Side-chain swaps in a nanobody against an AcrR-family regulator

The target was an AcrR-family DNA-binding transcriptional regulator from Nocardiaceae.

Target sequence: MTASARDRLIAGAIELLRTKGVAGTSVADLVAASGTARRSIYLNFPDGREELLEASSRAAGAVMSAQLRSALDVDDSAEALTEFVRVWADALEGSDYRAGCPIVAVALGGDQVPAGPSIAAEVFADWTGAIADRLVRGGVDEDTAASLATMIVASIEGATVMSIAQRSTEPLDRVTWHLRELVALHG

Starting nanobody (VHH), numbered sequentially along the chain: EVQLLESGGGLVQPGGSLRLSCAASGFSISGATMSWVRQAPGKGPEWVSAIDGFFDITDYADSVKGRFTISRDNSKNTLYLQMNSLRAEDTAVYYCAKGLLLYSGDFDYRGQGTLVTVSS

Predicted structure:
Amino acid sequence: MTASARDRLIAGAIELLRTKGVAGTSVADLVAASGTARRSIYLNFPDGREELLEASSRAAGAVMSAQLRSALDVDDSAEALTEFVRVWADALEGSDYRAGCPIVAVALGGDQVPAGPSIAAEVFADWTGAIADRLVRGGVDEDTAASLATMIVASIEGATVMSIAQRSTEPLDRVTWHLRELVALHG
Amino acid sequence: EVQLLESGGGLVQPGGSLRLSCAASGFSISGATMSWVRQAPGKGPEWVSAIDGFFDITDYADSVKGRFTISRDNSKNTLYLQMNSLRAEDTAVYYCAKGLLLYSGDFDYRGQGTLVTVSS
Repeated sequence: MTASARDRLIAGAIELLRTKGVAGTSVADLVAASGTARRSIYLNFPDGREELLEASSRAAGAVMSAQLRSALDVDDSAEALTEFVRVWADALEGSDYRAGCPIVAVALGGDQVPAGPSIAAEVFADWTGAIADRLVRGGVDEDTAASLATMIVASIEGATVMSIAQRSTEPLDRVTWHLRELVALHG
Repeated sequence: EVQLLESGGGLVQPGGSLRLSCAASGFSISGATMSWVRQAPGKGPEWVSAIDGFFDITDYADSVKGRFTISRDNSKNTLYLQMNSLRAEDTAVYYCAKGLLLYSGDFDYRGQGTLVTVSS
């Protein structure tokens, strides 16, 4: 339960990525968000800020993938989808619509996190793979499952961005309604 | 409207235990970063503990590690602070707070507080 300096740095970086994107992750921002000293960054991450942001992106992706797999354990596919979206809706409401997806943040981070796009691609592939596997177990053919999994992830991510901008879960609600219908048609 | 209502404070002898509760309304705590902050008479506010519901990360001030435990019950929308092995130095008004960051002292909302007095 007690966090190390490394754990504090990762937690702070993830929260900054979610709330301010890559541009809001200066060394000063990271020190403030983690409650650590500046030297702790370089002691734990010798390559500095970029290494910390890469490690933080991978850590966030791993947690989100585990949350996704837990949600997929529900027997009914439409209810599994609703449960997964509820996690996103809770996070939006809990942050007063100020915190988004850290994976999208690093995907769009460009030159500031050069490994960001490849890390994001790995995490998105893990998510679509998990969803596709669940759909195949429910009787959906592999090609359709892969296509549906991509649409599910893209729709939820897009609705999250819209929800932040609108300060409302209405985009998530609308997307979920249609995705539930589509999943029910195939499963 | 966001509301936080602390309870469970009182008078306790050194070495004793108390459990503080914070009933939240107007938002779901399951996705929020929640904190306990205390303020002793004549002193500034002190961060005590925080929990991040999305990543399930908890941490504590050094002065309370091993003695205090933060937890929450999402079905009751309630945050808890279990305080064991209380010391006179723990005497303070304890506040439950909602904010963005695990370690930040900047809060969007704070409750009215509940008084804990540790005295012989």

All structures and binding effects described here were predicted by computation, and none was measured experimentally.

D59I+Y103N made predicted binding weaker than that of the starting design, which remained the current lead. In CDR2, D59 had touched target A3 and formed a salt bridge with target R8, whereas isoleucine could only rest against that arginine. In CDR3, Y103 had lain against target R8 and S34, but the smaller asparagine met target G35 instead. The binder shifted, and either swap could have been responsible.

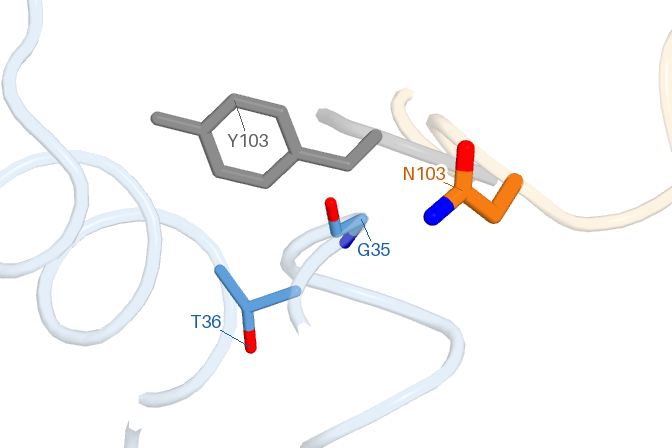
Y103N near target G35 and T36, with the old binder laid onto the new pose, the old side chain gray, the new one orange and target residues blue. These views use one predicted model apiece and draw its polar contacts as dashes; the description keeps to bonds found in a majority of the models.

Adding D59W+L100R to the binder was expected to weaken binding. The mutant could not be placed reliably, so its contacts were unknown. Tryptophan removed the charge that paired with target R8. In CDR3, L100 had sat against target T19, S95 and R98, where an incoming arginine might be repelled by the target's own.

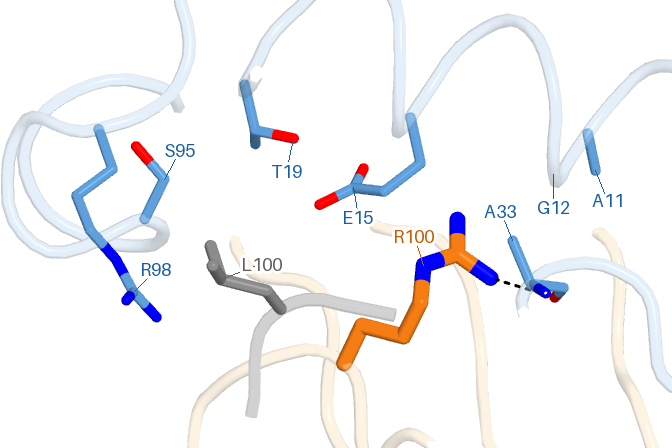
L100R with target E15, T19, S95 and R98.

With L100W+D108S, modelled binding got far worse, and no dependable pose emerged. Both original CDR3 residues had engaged target R98, L100 through packing and D108 through a salt bridge. A bulky ring and the loss of the acid plausibly disrupted this patch, although their effects were not separated.

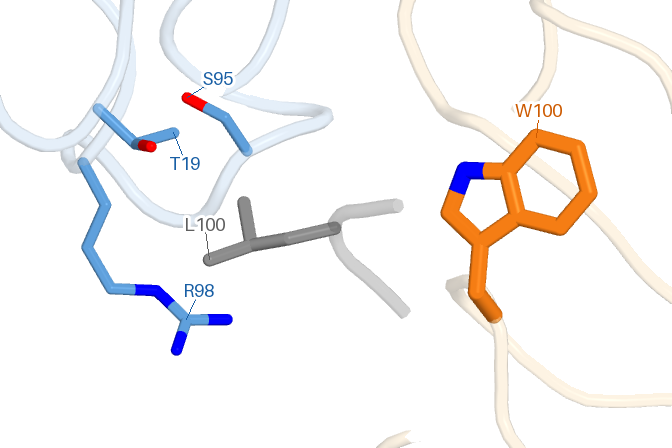
L100W laid onto the earlier design's pose, with target T19, S95 and R98.

A32V+L101I made predicted binding far weaker and left the binder's position uncertain. A32 in CDR1 had rested on target G94, and L101 in CDR3 on target E15 and A33. Both swaps preserved hydrophobicity but introduced branching next to the backbone, which may have fitted these loops poorly.

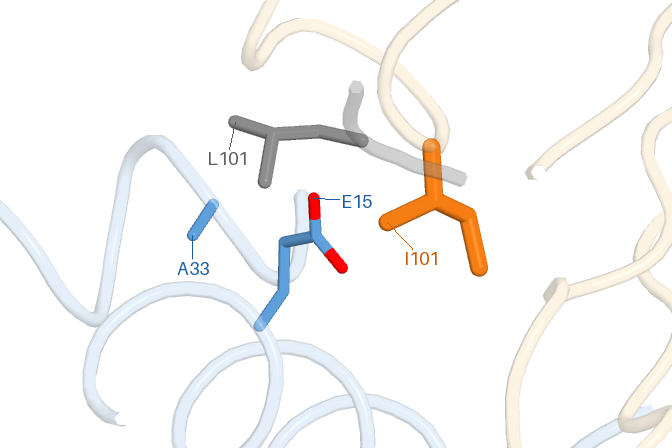
L101I with target E15 and A33.

Adding T33N was expected to tighten binding, and this mutant became the current lead. The CDR1 threonine had made no consistent contact, while asparagine just reached target E15. Elsewhere, binder F27 gained contact with target E93, and binder I57 with target D7. Because the direct contact was so light, the benefit may have come partly from the loops settling differently.

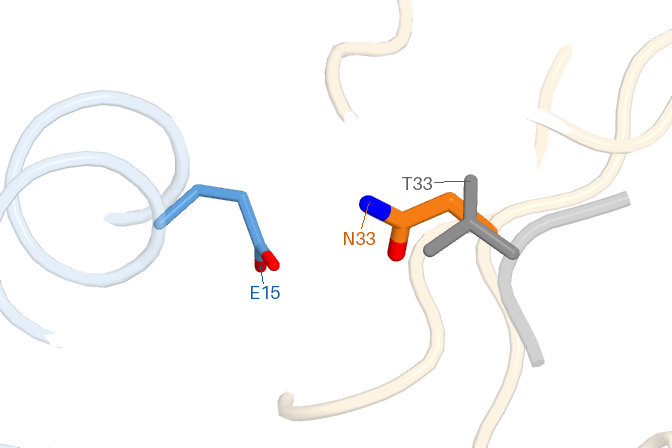
T33N with target E15.

For S30Y+F54D, computed binding got worse. S30 in CDR1 had hydrogen-bonded to target D90, and F54 in CDR2 had nestled among target I14, R18, A60, V63, M64 and P102. Neither replacement held a contact, and the binder adopted a different pose. A small, charged aspartate was probably ill suited to that largely hydrophobic site, though the lost hydrogen bond may also have mattered.

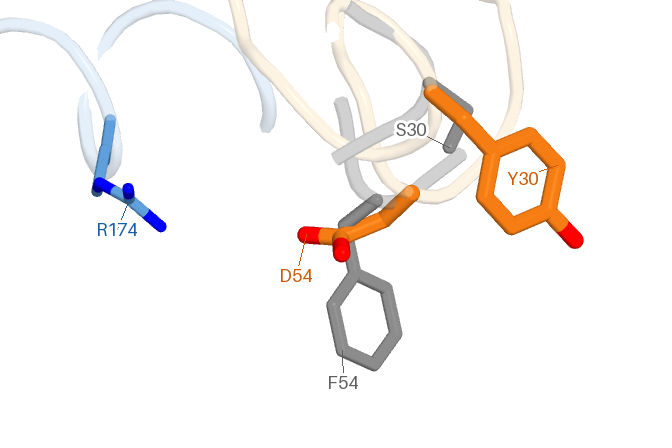
F54D and S30Y with target R174, the old binder laid onto the new pose.

A32Q+F54Y+D59Q made modelled binding far weaker. The swaps lengthened the side chain facing target G94, added a hydroxyl to the ring in the hydrophobic site, and neutralized the partner of target R8. Without a trustworthy pose, the loss could not be assigned to any one of them.

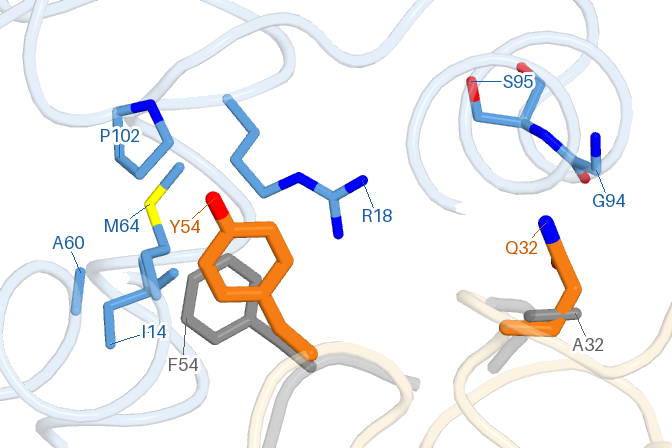
F54Y and A32Q with target I14, R18, A60, M64 and G94.

Adding F55L+F107Y was predicted to strengthen binding, and both swaps joined the current lead. In CDR2, F55 had spread across target I10, A11, I14, A59, A60 and V63, of which leucine retained I10, A11 and I14. Binder F54 also lost contact with target P102, and CDR3 position 107 had no lasting target contact before or after. Leucine may have fitted more easily beside F54, but the contacts alone did not explain the gain.

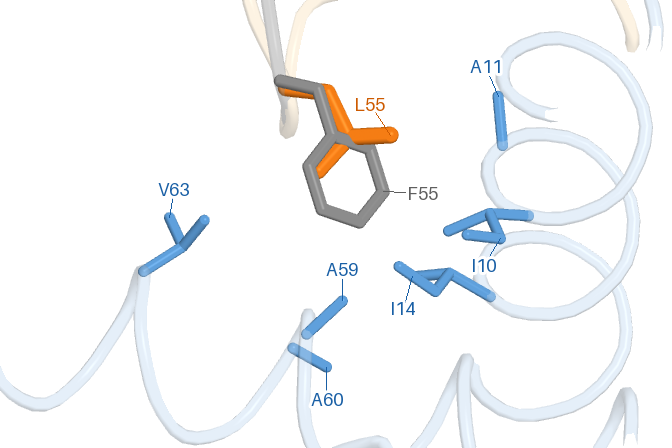
F55L with target I10, A11, I14, A59, A60 and V63.

With D52N+G99S+L102M, computed binding got better, and the mutant became the current lead. D52 in CDR2 had placed a negative charge close to target E15, and the neutral asparagine hydrogen-bonded to that glutamate instead. Binder N33 and the backbone of M102 in CDR3 also gained hydrogen bonds to it, and the backbone of binder S28 bonded to target E93. Binder position 99 still had no regular partner. Replacing repulsion with hydrogen bonding was a likely source of the gain, although no swap was tested alone.

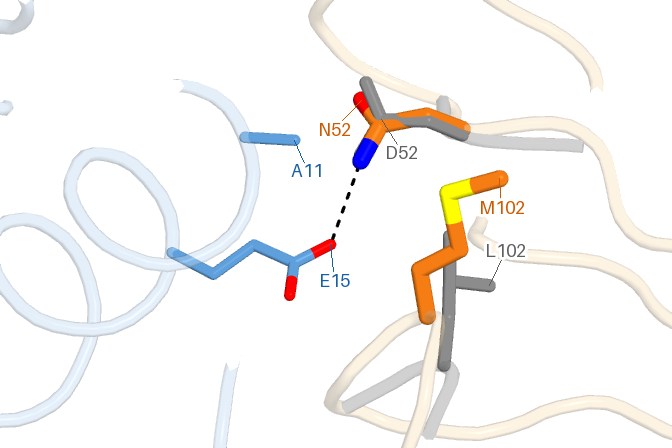
D52N and L102M with target A11 and E15.

S30T+F54Y made little difference to predicted binding and was not kept. Threonine touched target D90 without the serine's hydrogen bond. Tyrosine kept target R18 and reached target A91, but gave up the hydrophobic residues that had surrounded F54. Binder S28 and L55 lost contacts too, so the interface offered no clear reason for the unchanged result.

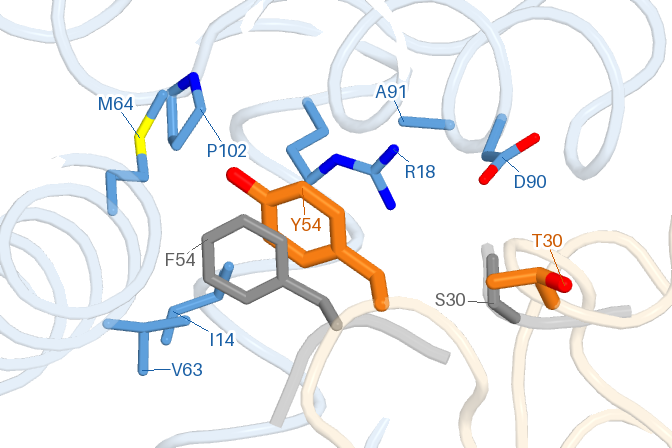
F54Y and S30T with target I14, R18, V63, M64, D90 and A91.

Adding A32Y+I57V+Y103K was expected to make binding far weaker, and no reliable placement was found. Tyrosine may have been too bulky against target G94, while valine shortened the CDR2 side chain that touched target D7. Y103 had covered target R8, A33, S34 and G35, so lysine both removed a broad ring and risked repulsion from the arginine.

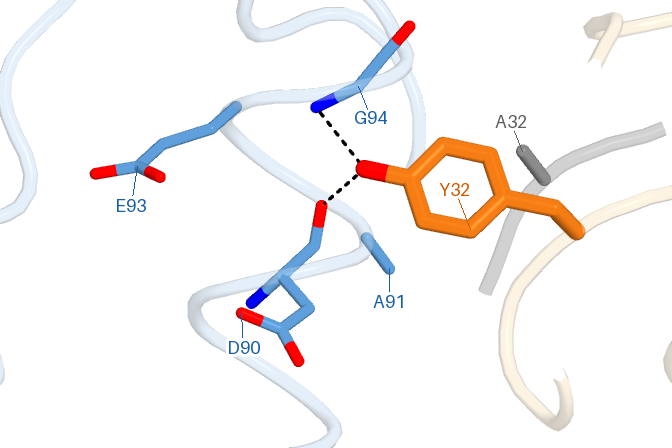
A32Y with target D90, A91, E93 and G94.

In the case of F54W+L100N, modelled binding got far worse. Tryptophan touched the same target residues as phenylalanine, although neighboring binder L55 lost target I10. Asparagine hydrogen-bonded to target R98 but abandoned the leucine's contacts with target T19 and S95. Lost packing there, crowding by the larger ring, or both could have accounted for the drop.

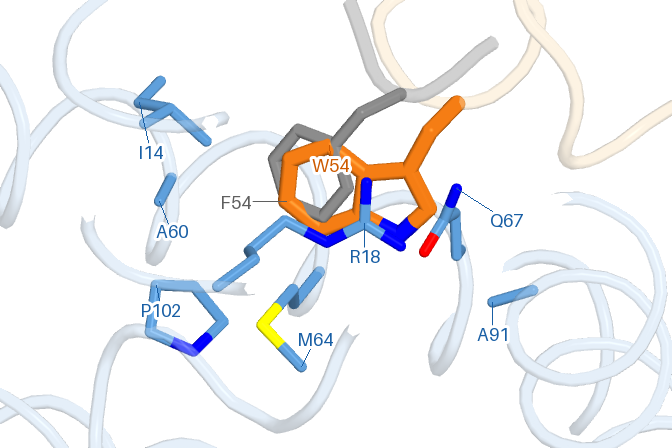
F54W with target I14, R18, A60 and M64.

F54T made predicted binding weaker. Threonine formed a hydrogen bond with target R18 but no longer reached target I14, A60, V63 or M64. This single swap suggested that a polar contact could not make up for leaving the hydrophobic site unfilled.

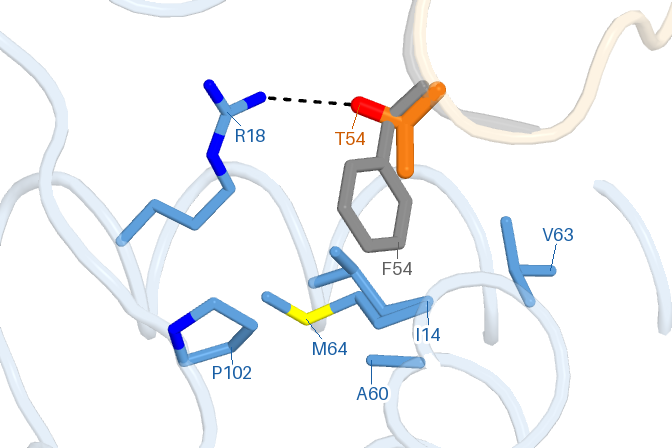
F54T with target I14, R18, A60, V63 and M64.

Adding A32Q+I57F was expected to tighten binding, and both swaps were carried into the current lead. I57 had touched only target D7, whereas phenylalanine extended across target A3, D7 and A11. Glutamine rested on target G94 as alanine had. The ring's wider coverage plausibly outweighed the contacts that binder F27 and S28 lost around target D90 and E93, though a contribution from glutamine could not be excluded.

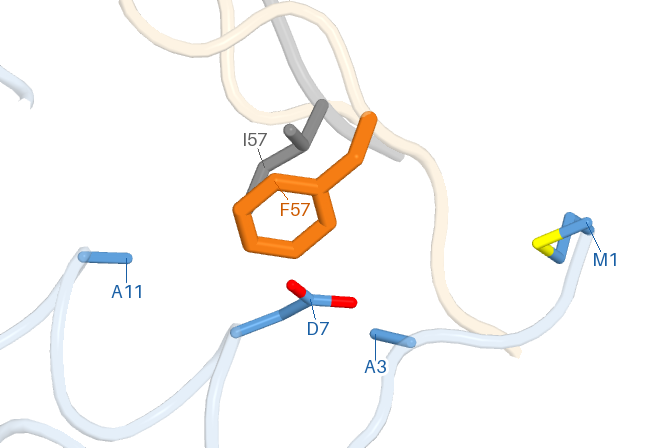
I57F with target M1, A3, D7 and A11.

With M102Y, computed binding got far worse. Tyrosine found no stable partner, and the hydrogen bonds to target E15 from this residue's backbone and from binder N52 both disappeared. The rigid ring probably disturbed the arrangement around the glutamate, and a new backbone hydrogen bond between binder T58 and target M1 did not compensate.

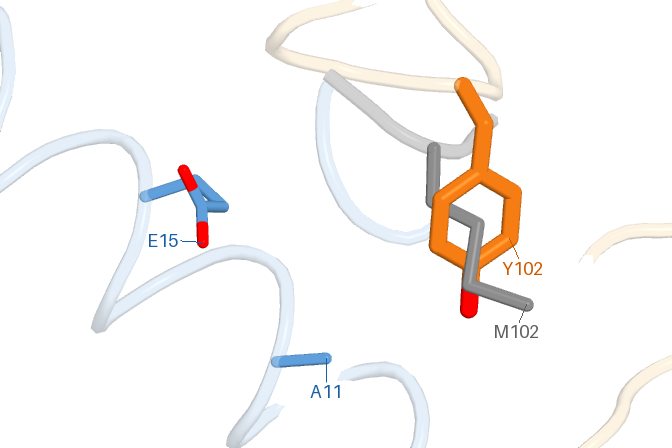
M102Y with target A11 and E15.

F57W+D59L made predicted binding far weaker. Tryptophan kept target D7 and A11 but lost target A3. Leucine still touched that alanine but could not form the salt bridge with target R8, and binder L55 slipped off target I10. Every mutant lacking D59 had fared worse, which pointed to the salt bridge, although each carried other swaps.

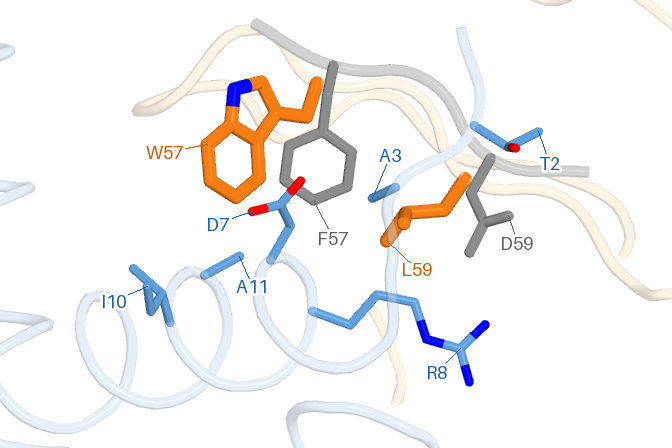
F57W and D59L with target A3, D7, R8, I10 and A11.

The best design overall carried A32Q+T33N+D52N+F55L+I57F+G99S+L102M+F107Y. It was predicted to bind far better than the starting nanobody, and its interface was modelled with confidence.

Final sequence: EVQLLESGGGLVQPGGSLRLSCAASGFSISGQNMSWVRQAPGKGPEWVSAINGFLDFTDYADSVKGRFTISRDNSKNTLYLQMNSLRAEDTAVYYCAKSLLMYSGDYDYRGQGTLVTVSS

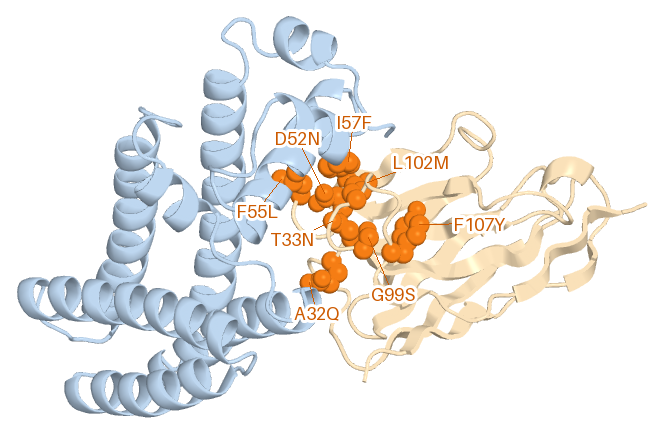
The whole final complex, with the target pale blue, the binder pale orange and side chains that differ from the start as orange spheres.

The predictions favored a binder that laid hydrophobic CDR2 side chains on the target's helices: F54 against target I14, A60, V63 and M64, L55 against target I10, A11 and I14, and F57 across target A3, D7 and A11. Around target E15 they favored neutral hydrogen-bond donors, supplied by binder N33, N52 and the backbone of M102. Target R8 and R98 were each best served by an acid and a packing side chain, binder D59 and Y103 for the former and D108 and L100 for the latter, although that evidence came only from combined swaps.

The predictions argued most directly against a small polar residue at binder position 54 and tyrosine at 102. Less certainly, they disfavored an acid beside target E15, positive charges beside the target's arginines, tryptophan at binder positions 54, 57, 59 or 100, and valine or tyrosine at binder position 32, where alanine and glutamine were both accommodated.